Client: What is the target, and where does the binder sit on it?

Consultant: It is an MFS transporter from Effusibacillus, possibly just one domain of it. The binder, an 88-residue helical minibinder, lies across target helices and neighbouring strands. Every structure and outcome here is computed, and none is measured in an assay.

Client: Here are the sequences.

Target: MGQVRGFFEYKILPEKRAAYLRWSPQWKQLMRAAGLDDFAVLESNQRPNQFLETFTVESIGQYESIVQGLTQQAAYRELRARLDELLEGGRERMKIWFFTEMC

Starting binder: GVTPASERKYRAYLEEMLRTVRRQNAGDGEKRRENEEFLRRAFRRFLRIAERKRMSEERGLRVLEKMLQAVEAEDYMLVMVILLNAEN

Predicted complex (target, then binder):
């Protein structure tokens, strides 16, 4: 039972969609291998190229520790850097939320 | 709130982060400027959190050390997560 749901929401440049669809399965595999077993990438039905990453952790701190542990991995760093080039409006437009599961 | 003495120590971390960005992006002036601007905004957010939470100097320095380590790894999304964790 997870206690906190994390969400990363962003829009992908329309001309970069194909690159993103190649990127996202690799990112999902890496996140799941790191312990985010329910990690998923979703696309909005209402807003083309608007994507949502979702996952469950015990706390924001657990997520921070997981990702900090990944920083030495070349695959992680390459995928993280590549996403920055795909974002409409850059990383500043990305929205990050953590919600506590109440039920 | 945040004292002048604490702020001086905090700004030393910002200056180190900016030096790190300059080294990492020596051949790309546009990327360097974007990353410097991001870090200056992140630092302003850090100061707001430190003031609002009445953060001890020790905790503030620990947060900034984690932010510096994230910058060294070129992981700016981790910088944002560190700040979110500090805020909550």
């Amino acid at each position: 039972m997870g206690q906190v749901r994390g969400f990363f929401e962003y829009k992908i440049l329309p001309e970069k969609r194909a690159a993103y669809l190649r990127w996202s399965p690799q990112w999902k595999q890496l996140m799941r291998a790191a312990g985010l077993d329910d990690f998923a990438v979703l696309e909005s039905n209402q807003r083309p190229n608007q994507f949502l990453e979702t996952f469950t952790v015990e706390s924001i701190g657990q997520y921070e520790s997981i990702v900090q542990g990944l920083t030495q991995q070349a695959a992680y760093r390459e995928l993280r850097a590549r996403l920055d080039e795909l974002l409409e409006g850059g990383r500043e437009r990305m929205k990050i939320w953590f919600f506590t599961e109440m039920c | 709130g945040v004292t002048p003495a604490s702020e001086r120590k905090y700004r030393a971390y910002l200056e180190e982060m900016l030096r790190t960005v300059r080294r990492q992006n020596a051949g790309d002036g546009e990327k360097r400027r974007e990353n410097e601007e991001f870090l200056r905004r992140a630092f302003r957010r850090f100061l707001r959190i430190a003031e609002r939470k009445r953060m001890s100097e020790e905790r503030g320095l620990r947060v900034l050390e984690k932010m510096l380590q994230a910058v060294e790894a070129e992981d700016y999304m981790l910088v944002m997560v560190i700040l979110l964790n500090a805020e909550n």

What holds them together?

Consultant: The binder's fourth helix lies along target I60, Y63, E64, V67, I96 and F98. Its second helix reaches target R91, while its third helix and the following loop meet target E64, Q68, T71, Y76 and R80. This design is our first incumbent, the running best on which edits are made.

Client: How does Y76D/N88Y fare?

Consultant: It ranks level with the incumbent and is not kept. Binder Y76 rests against target R91, and aspartate adds a salt bridge there. However, tyrosine at 88 only grazes target I60, which asparagine contacted. Gain and loss may cancel.

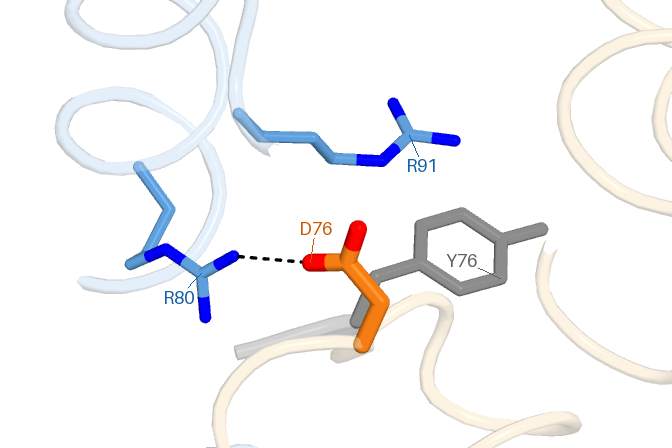
Y76D is shown near target R80 and R91, with the old side chain gray, the new one orange and target residues blue. These views use one predicted model apiece and draw its polar contacts as dashes; the text follows the consensus of the predictions, so the two can differ.

Client: And L78T/N85K?

Consultant: It ranks far lower, and the binder cannot be placed reliably. Threonine shortens the leucine that covered target V67 and Q68, while lysine replaces an asparagine that touched target I60 and hydrogen-bonded to E64. Either could be responsible.

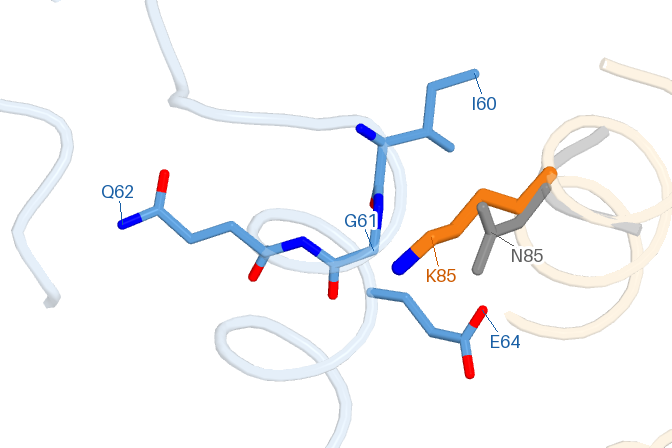
N85K is laid onto the earlier pose beside target I60, G61 and E64.

Client: What about I82R/L84W?

Consultant: That ranks much worse, with no dependable pose. Binder I82 lay against target E64, and L84 against target I96 and F98. Arginine could in principle pair with the glutamate, but both replacements are bulky and may crowd the interface.

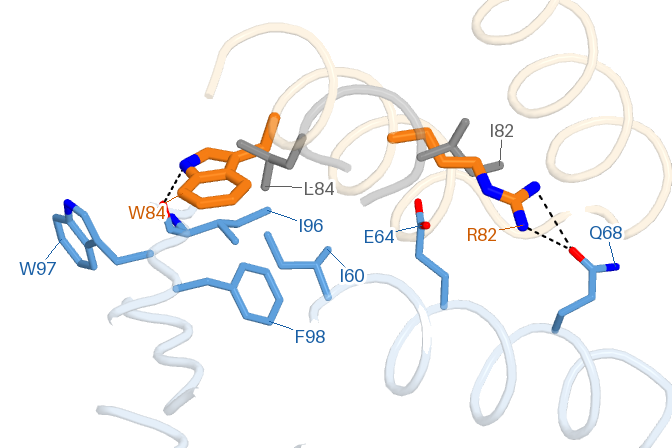
L84W and I82R appear with target I60, E64, I96 and F98.

Client: What does Q69K/V81L do?

Consultant: It ranks lower. Lysine gives up binder Q69's hydrogen bond to target Q68. Leucine keeps valine's contacts with target Y63 and E64 and reaches F98 too, so the lost bond is a plausible cause.

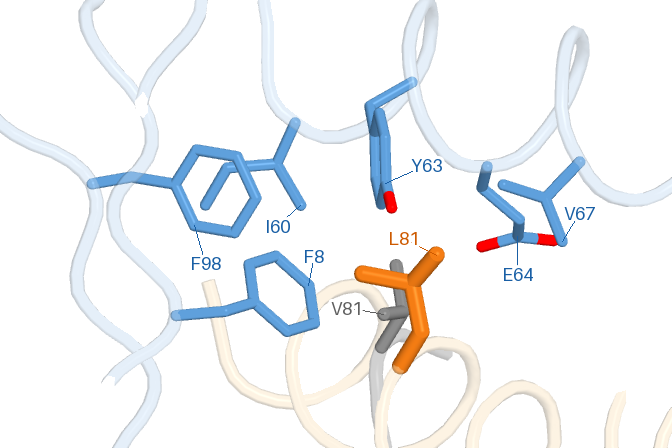
V81L sits among target Y63, E64 and F98.

Client: And M80R/L84I?

Consultant: This ranks higher and becomes the incumbent. Binder M80 only brushed target I96, whereas arginine lies against it and hydrogen-bonds to the backbone of target R91 and M94. Isoleucine at 84 keeps target I96 and F98 and adds I60. Both look useful, though their shares are unknown.

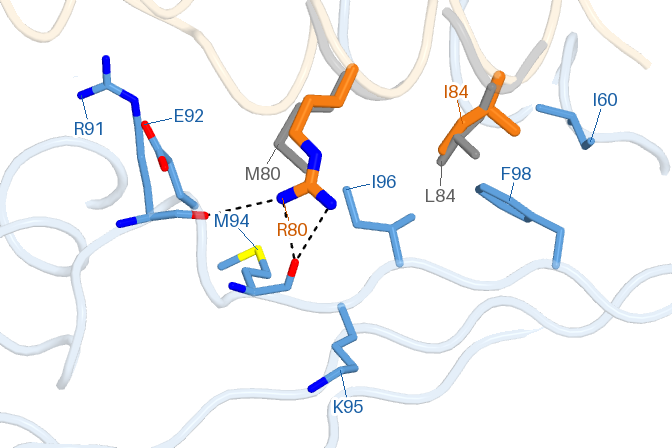
L84I and M80R are drawn with target I60, R91, M94, I96 and F98.

Client: How about N35S/V81S?

Consultant: It ranks far below the new incumbent. Serine at 35 loses asparagine's hydrogen bond to target R91. Serine at 81 still touches target Y63 but no longer E64, and probably leaves a poorly filled, polar spot.

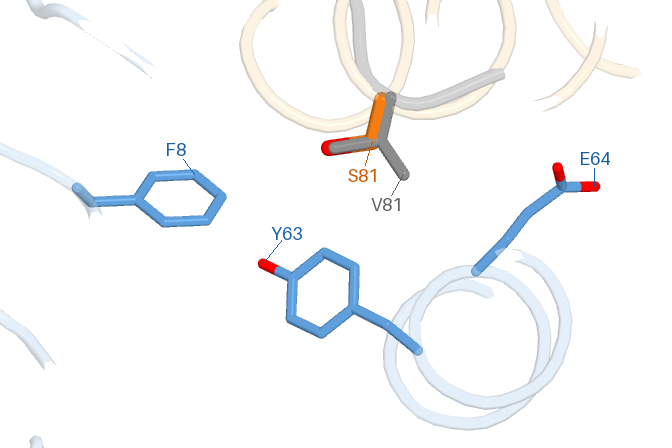
V81S is shown beside target F8, Y63 and E64.

Client: What comes of R80Q/V81I?

Consultant: The ranking is essentially unchanged, so the incumbent stays. Glutamine retains target I96 but loses the backbone hydrogen bonds. Isoleucine at 81 extends valine's contacts to target I96 and F98, which may compensate.

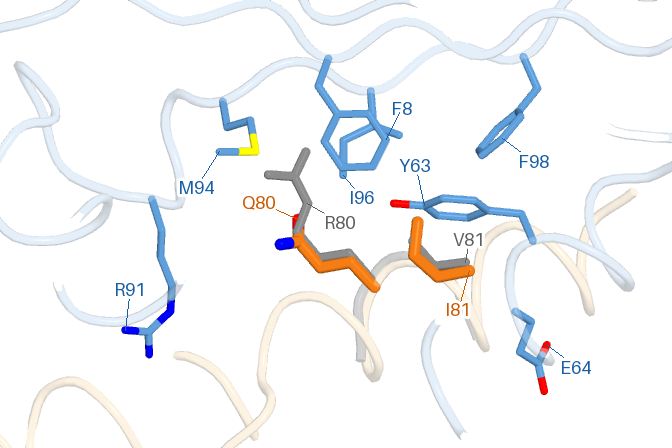
V81I and R80Q appear with target Y63, E64, R91, M94, I96 and F98.

Client: And R80H/N85E?

Consultant: It ranks far worse. Histidine also keeps target I96 without the backbone bonds. Binder N85 hydrogen-bonded to target E64 and the backbone of G61; glutamate loses these bonds and puts a negative charge near E64, probably causing repulsion.

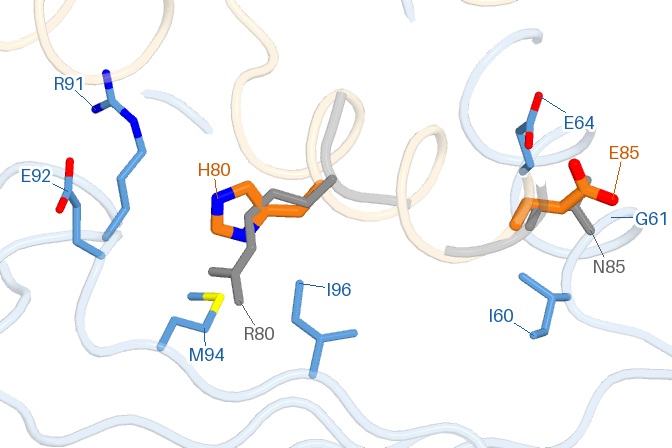
N85E and R80H are shown with target G61, E64, R91, M94 and I96.

Client: What about N35S/L78M?

Consultant: This one ranks lower. The hydrogen bond to target R91 goes again, while methionine keeps target V67 and Q68 and adds E64. The drop is smaller than with N35S/V81S, suggesting that V81S is harder to tolerate than L78M.

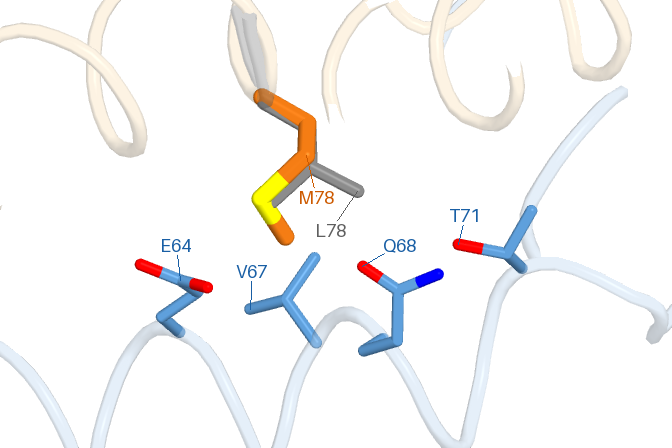
L78M lies by target E64, V67 and Q68.

Client: How does D75E/L78V do?

Consultant: It ranks worse. Glutamate keeps the hydrogen bond to target Y76 and touches T71, but loses aspartate's salt bridge to target R80. The shorter valine at 78 holds target V67 but misses Q68.

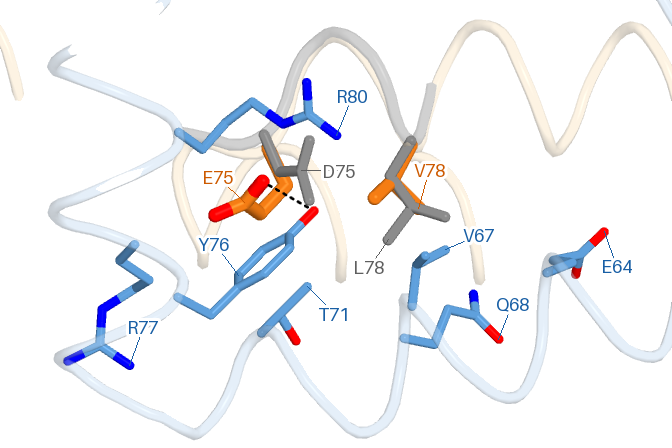
D75E and L78V are drawn with target V67, Q68, T71, Y76 and R80.

Client: And K66Q/D75I?

Consultant: It ranks much lower, and no trustworthy pose emerges. The edits remove the charges that paired binder K66 with target E64 and binder D75 with target R80. That pairing may help position the binder.

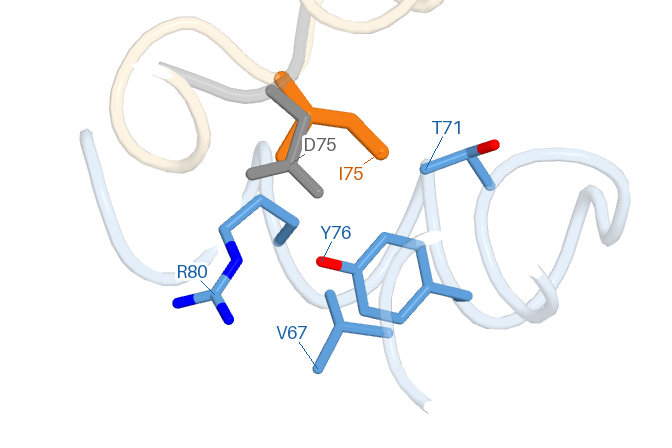
D75I is laid onto the earlier pose near target Y76 and R80.

Client: What happens with R41H/V81F?

Consultant: The design ranks far worse. Histidine loses binder R41's salt bridge to target E92. Phenylalanine keeps target Y63, leaves E64, and reaches F8, V67 and I96. The ring may be too bulky, though the lost bridge could also explain the fall.

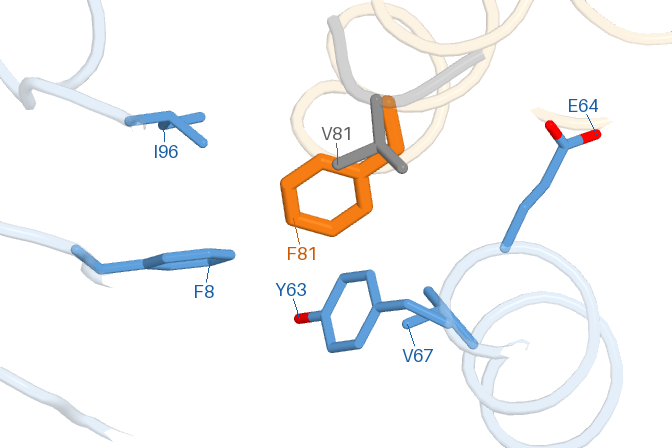
V81F is shown among target F8, Y63, E64, V67 and I96.

Client: And A73E/R80M?

Consultant: It ranks far lower. Glutamate loses alanine's contact with target T71, and methionine retains neither the backbone bonds nor steady contact with target I96. The binder shifts, and its I84 leaves target I60.

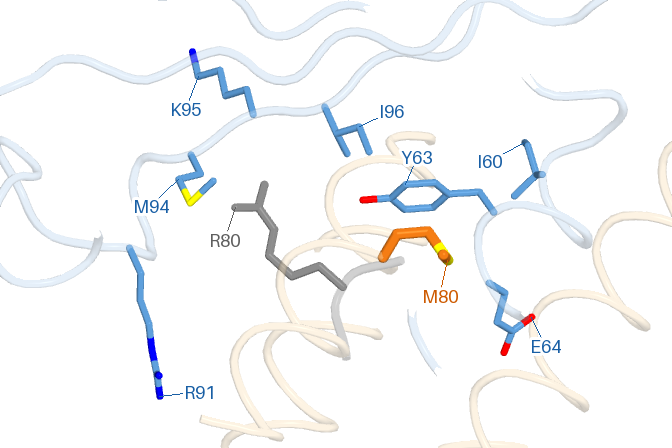
R80M appears with target R91, M94 and I96.

Client: What about D75P/R80H?

Consultant: That ranks worse. Proline touches target R77 and R80 but cannot reproduce aspartate's hydrogen bond or salt bridge. Histidine again lacks the backbone bonds, and binder Y76 loses target R91.

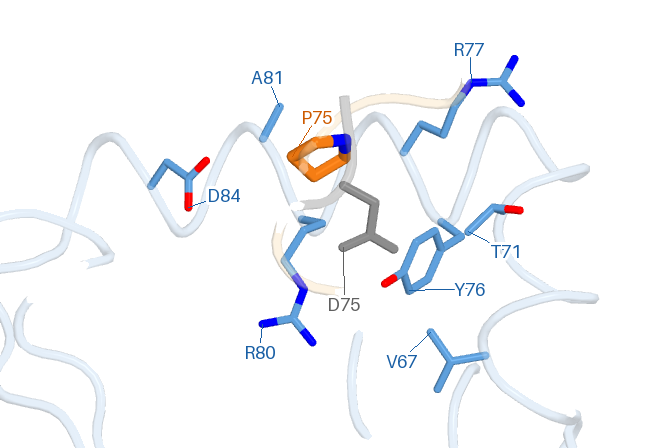
D75P sits near target Y76, R77 and R80.

Client: How does N35H/L78R fare?

Consultant: It ranks much worse, with the binder's position left uncertain. Histidine replaces a hydrogen-bond partner of target R91, and arginine brings charge where leucine met nonpolar target V67, a likely mismatch.

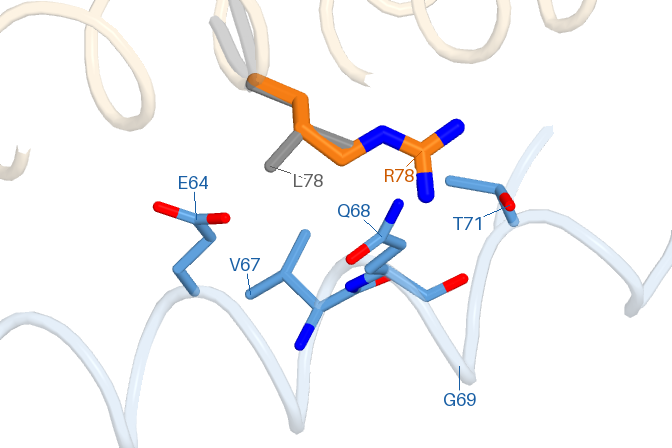
L78R is laid onto the earlier pose beside target E64, V67 and Q68.

Client: And Y76K/I84P?

Consultant: This ranks far lower and yields no reliable pose. Lysine puts a positive charge where tyrosine met target R91. Proline may distort the binder's fourth helix just where it covered target I60, I96 and F98.

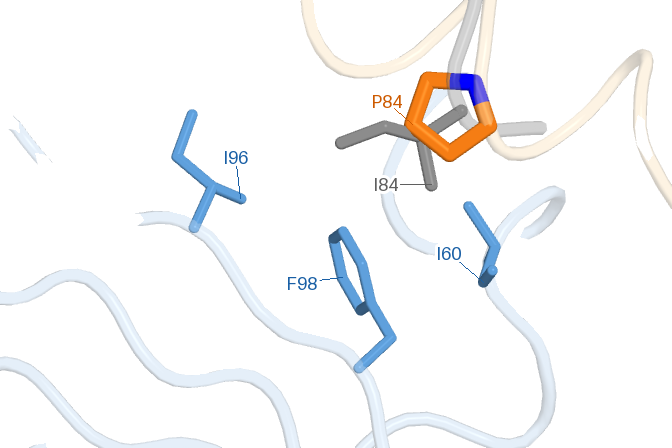
I84P is drawn with target I60, I96 and F98.

Client: What does A73W/D75F do?

Consultant: It ranks far worse. Tryptophan keeps target T71, and its backbone hydrogen-bonds to target R80. Phenylalanine touches target V67, Y76 and R80 but forfeits aspartate's polar bonds. Binder L78 loses target V67 and binder I84 loses I60, so the rings may pry the helix away.

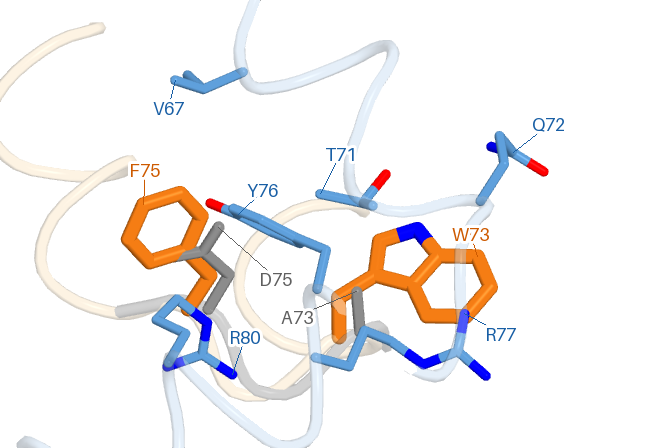
D75F and A73W appear with target V67, T71, Y76 and R80.

Client: How about F38D/A73V?

Consultant: It ranks better and takes over as incumbent. Binder F38 had only glancing contact with target R91, whereas aspartate forms a salt bridge. Valine keeps alanine's contact with target T71 and adds R77. Either or both may bring the gain.

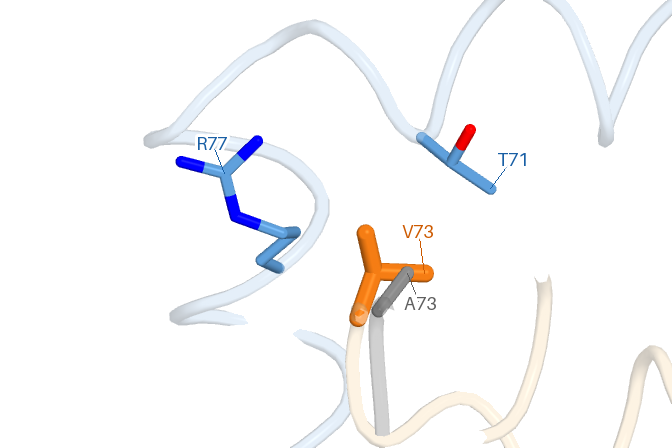
A73V is shown with target T71 and R77.

Client: And Q69S/D75E?

Consultant: It ranks lower than that incumbent. Serine loses the hydrogen bond to target Q68, and glutamate again keeps target Y76 and gains T71 while missing the salt bridge to target R80. Matching the charge seems insufficient when the length changes.

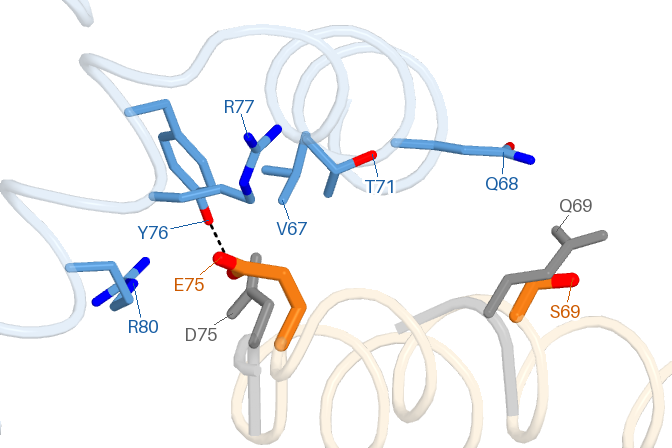
D75E and Q69S are drawn with target Q68, T71, Y76 and R80.

Client: Which design is best overall?

Consultant: The one carrying M80R/L84I and F38D/A73V. It ranks far higher than the start, and its predicted interface is confident.

Final binder: GVTPASERKYRAYLEEMLRTVRRQNAGDGEKRRENEEDLRRAFRRFLRIAERKRMSEERGLRVLEKMLQAVEVEDYMLVRVILINAEN

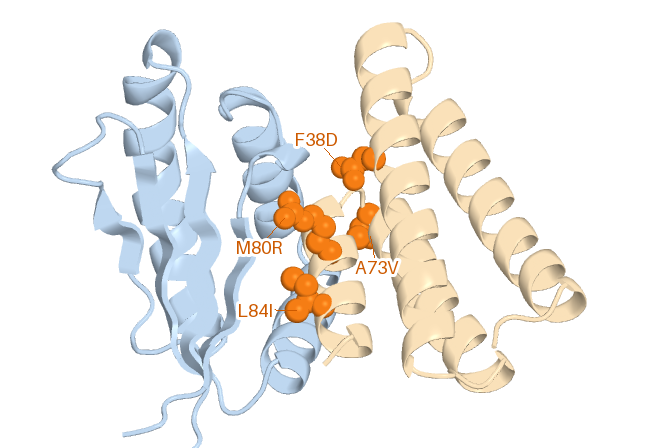
The final complex shows the target in pale blue, the binder in pale orange and the changed side chains as orange spheres.

Client: So what does this target want from a binder?

Consultant: The predictions favor an aliphatic face on the fourth helix: leucine at 78 against target V67, valine or perhaps isoleucine at 81 against target Y63, and isoleucine at 84 over target I60, I96 and F98. Binder M77 and I82 complete that face, and a modest valine at 73 suits target T71 and R77.

Around it they favor matched polar partners. Binder N35 and D38 engage target R91, binder K66 and N85 engage target E64, binder Q69 meets target Q68, and binder D75 pairs with target Y76 and R80. Arginine at binder 80 reaches the target backbone, though glutamine does about as well alongside V81I.

Since the edits come in pairs, individual blame is tentative. Still, the predictions argue against large rings at 73, 75, 81 and 84, small polar residues at 78 and 81, arginine at 78, proline within the fourth helix, like charges facing target E64 or R91, and replacing the aspartate at 75.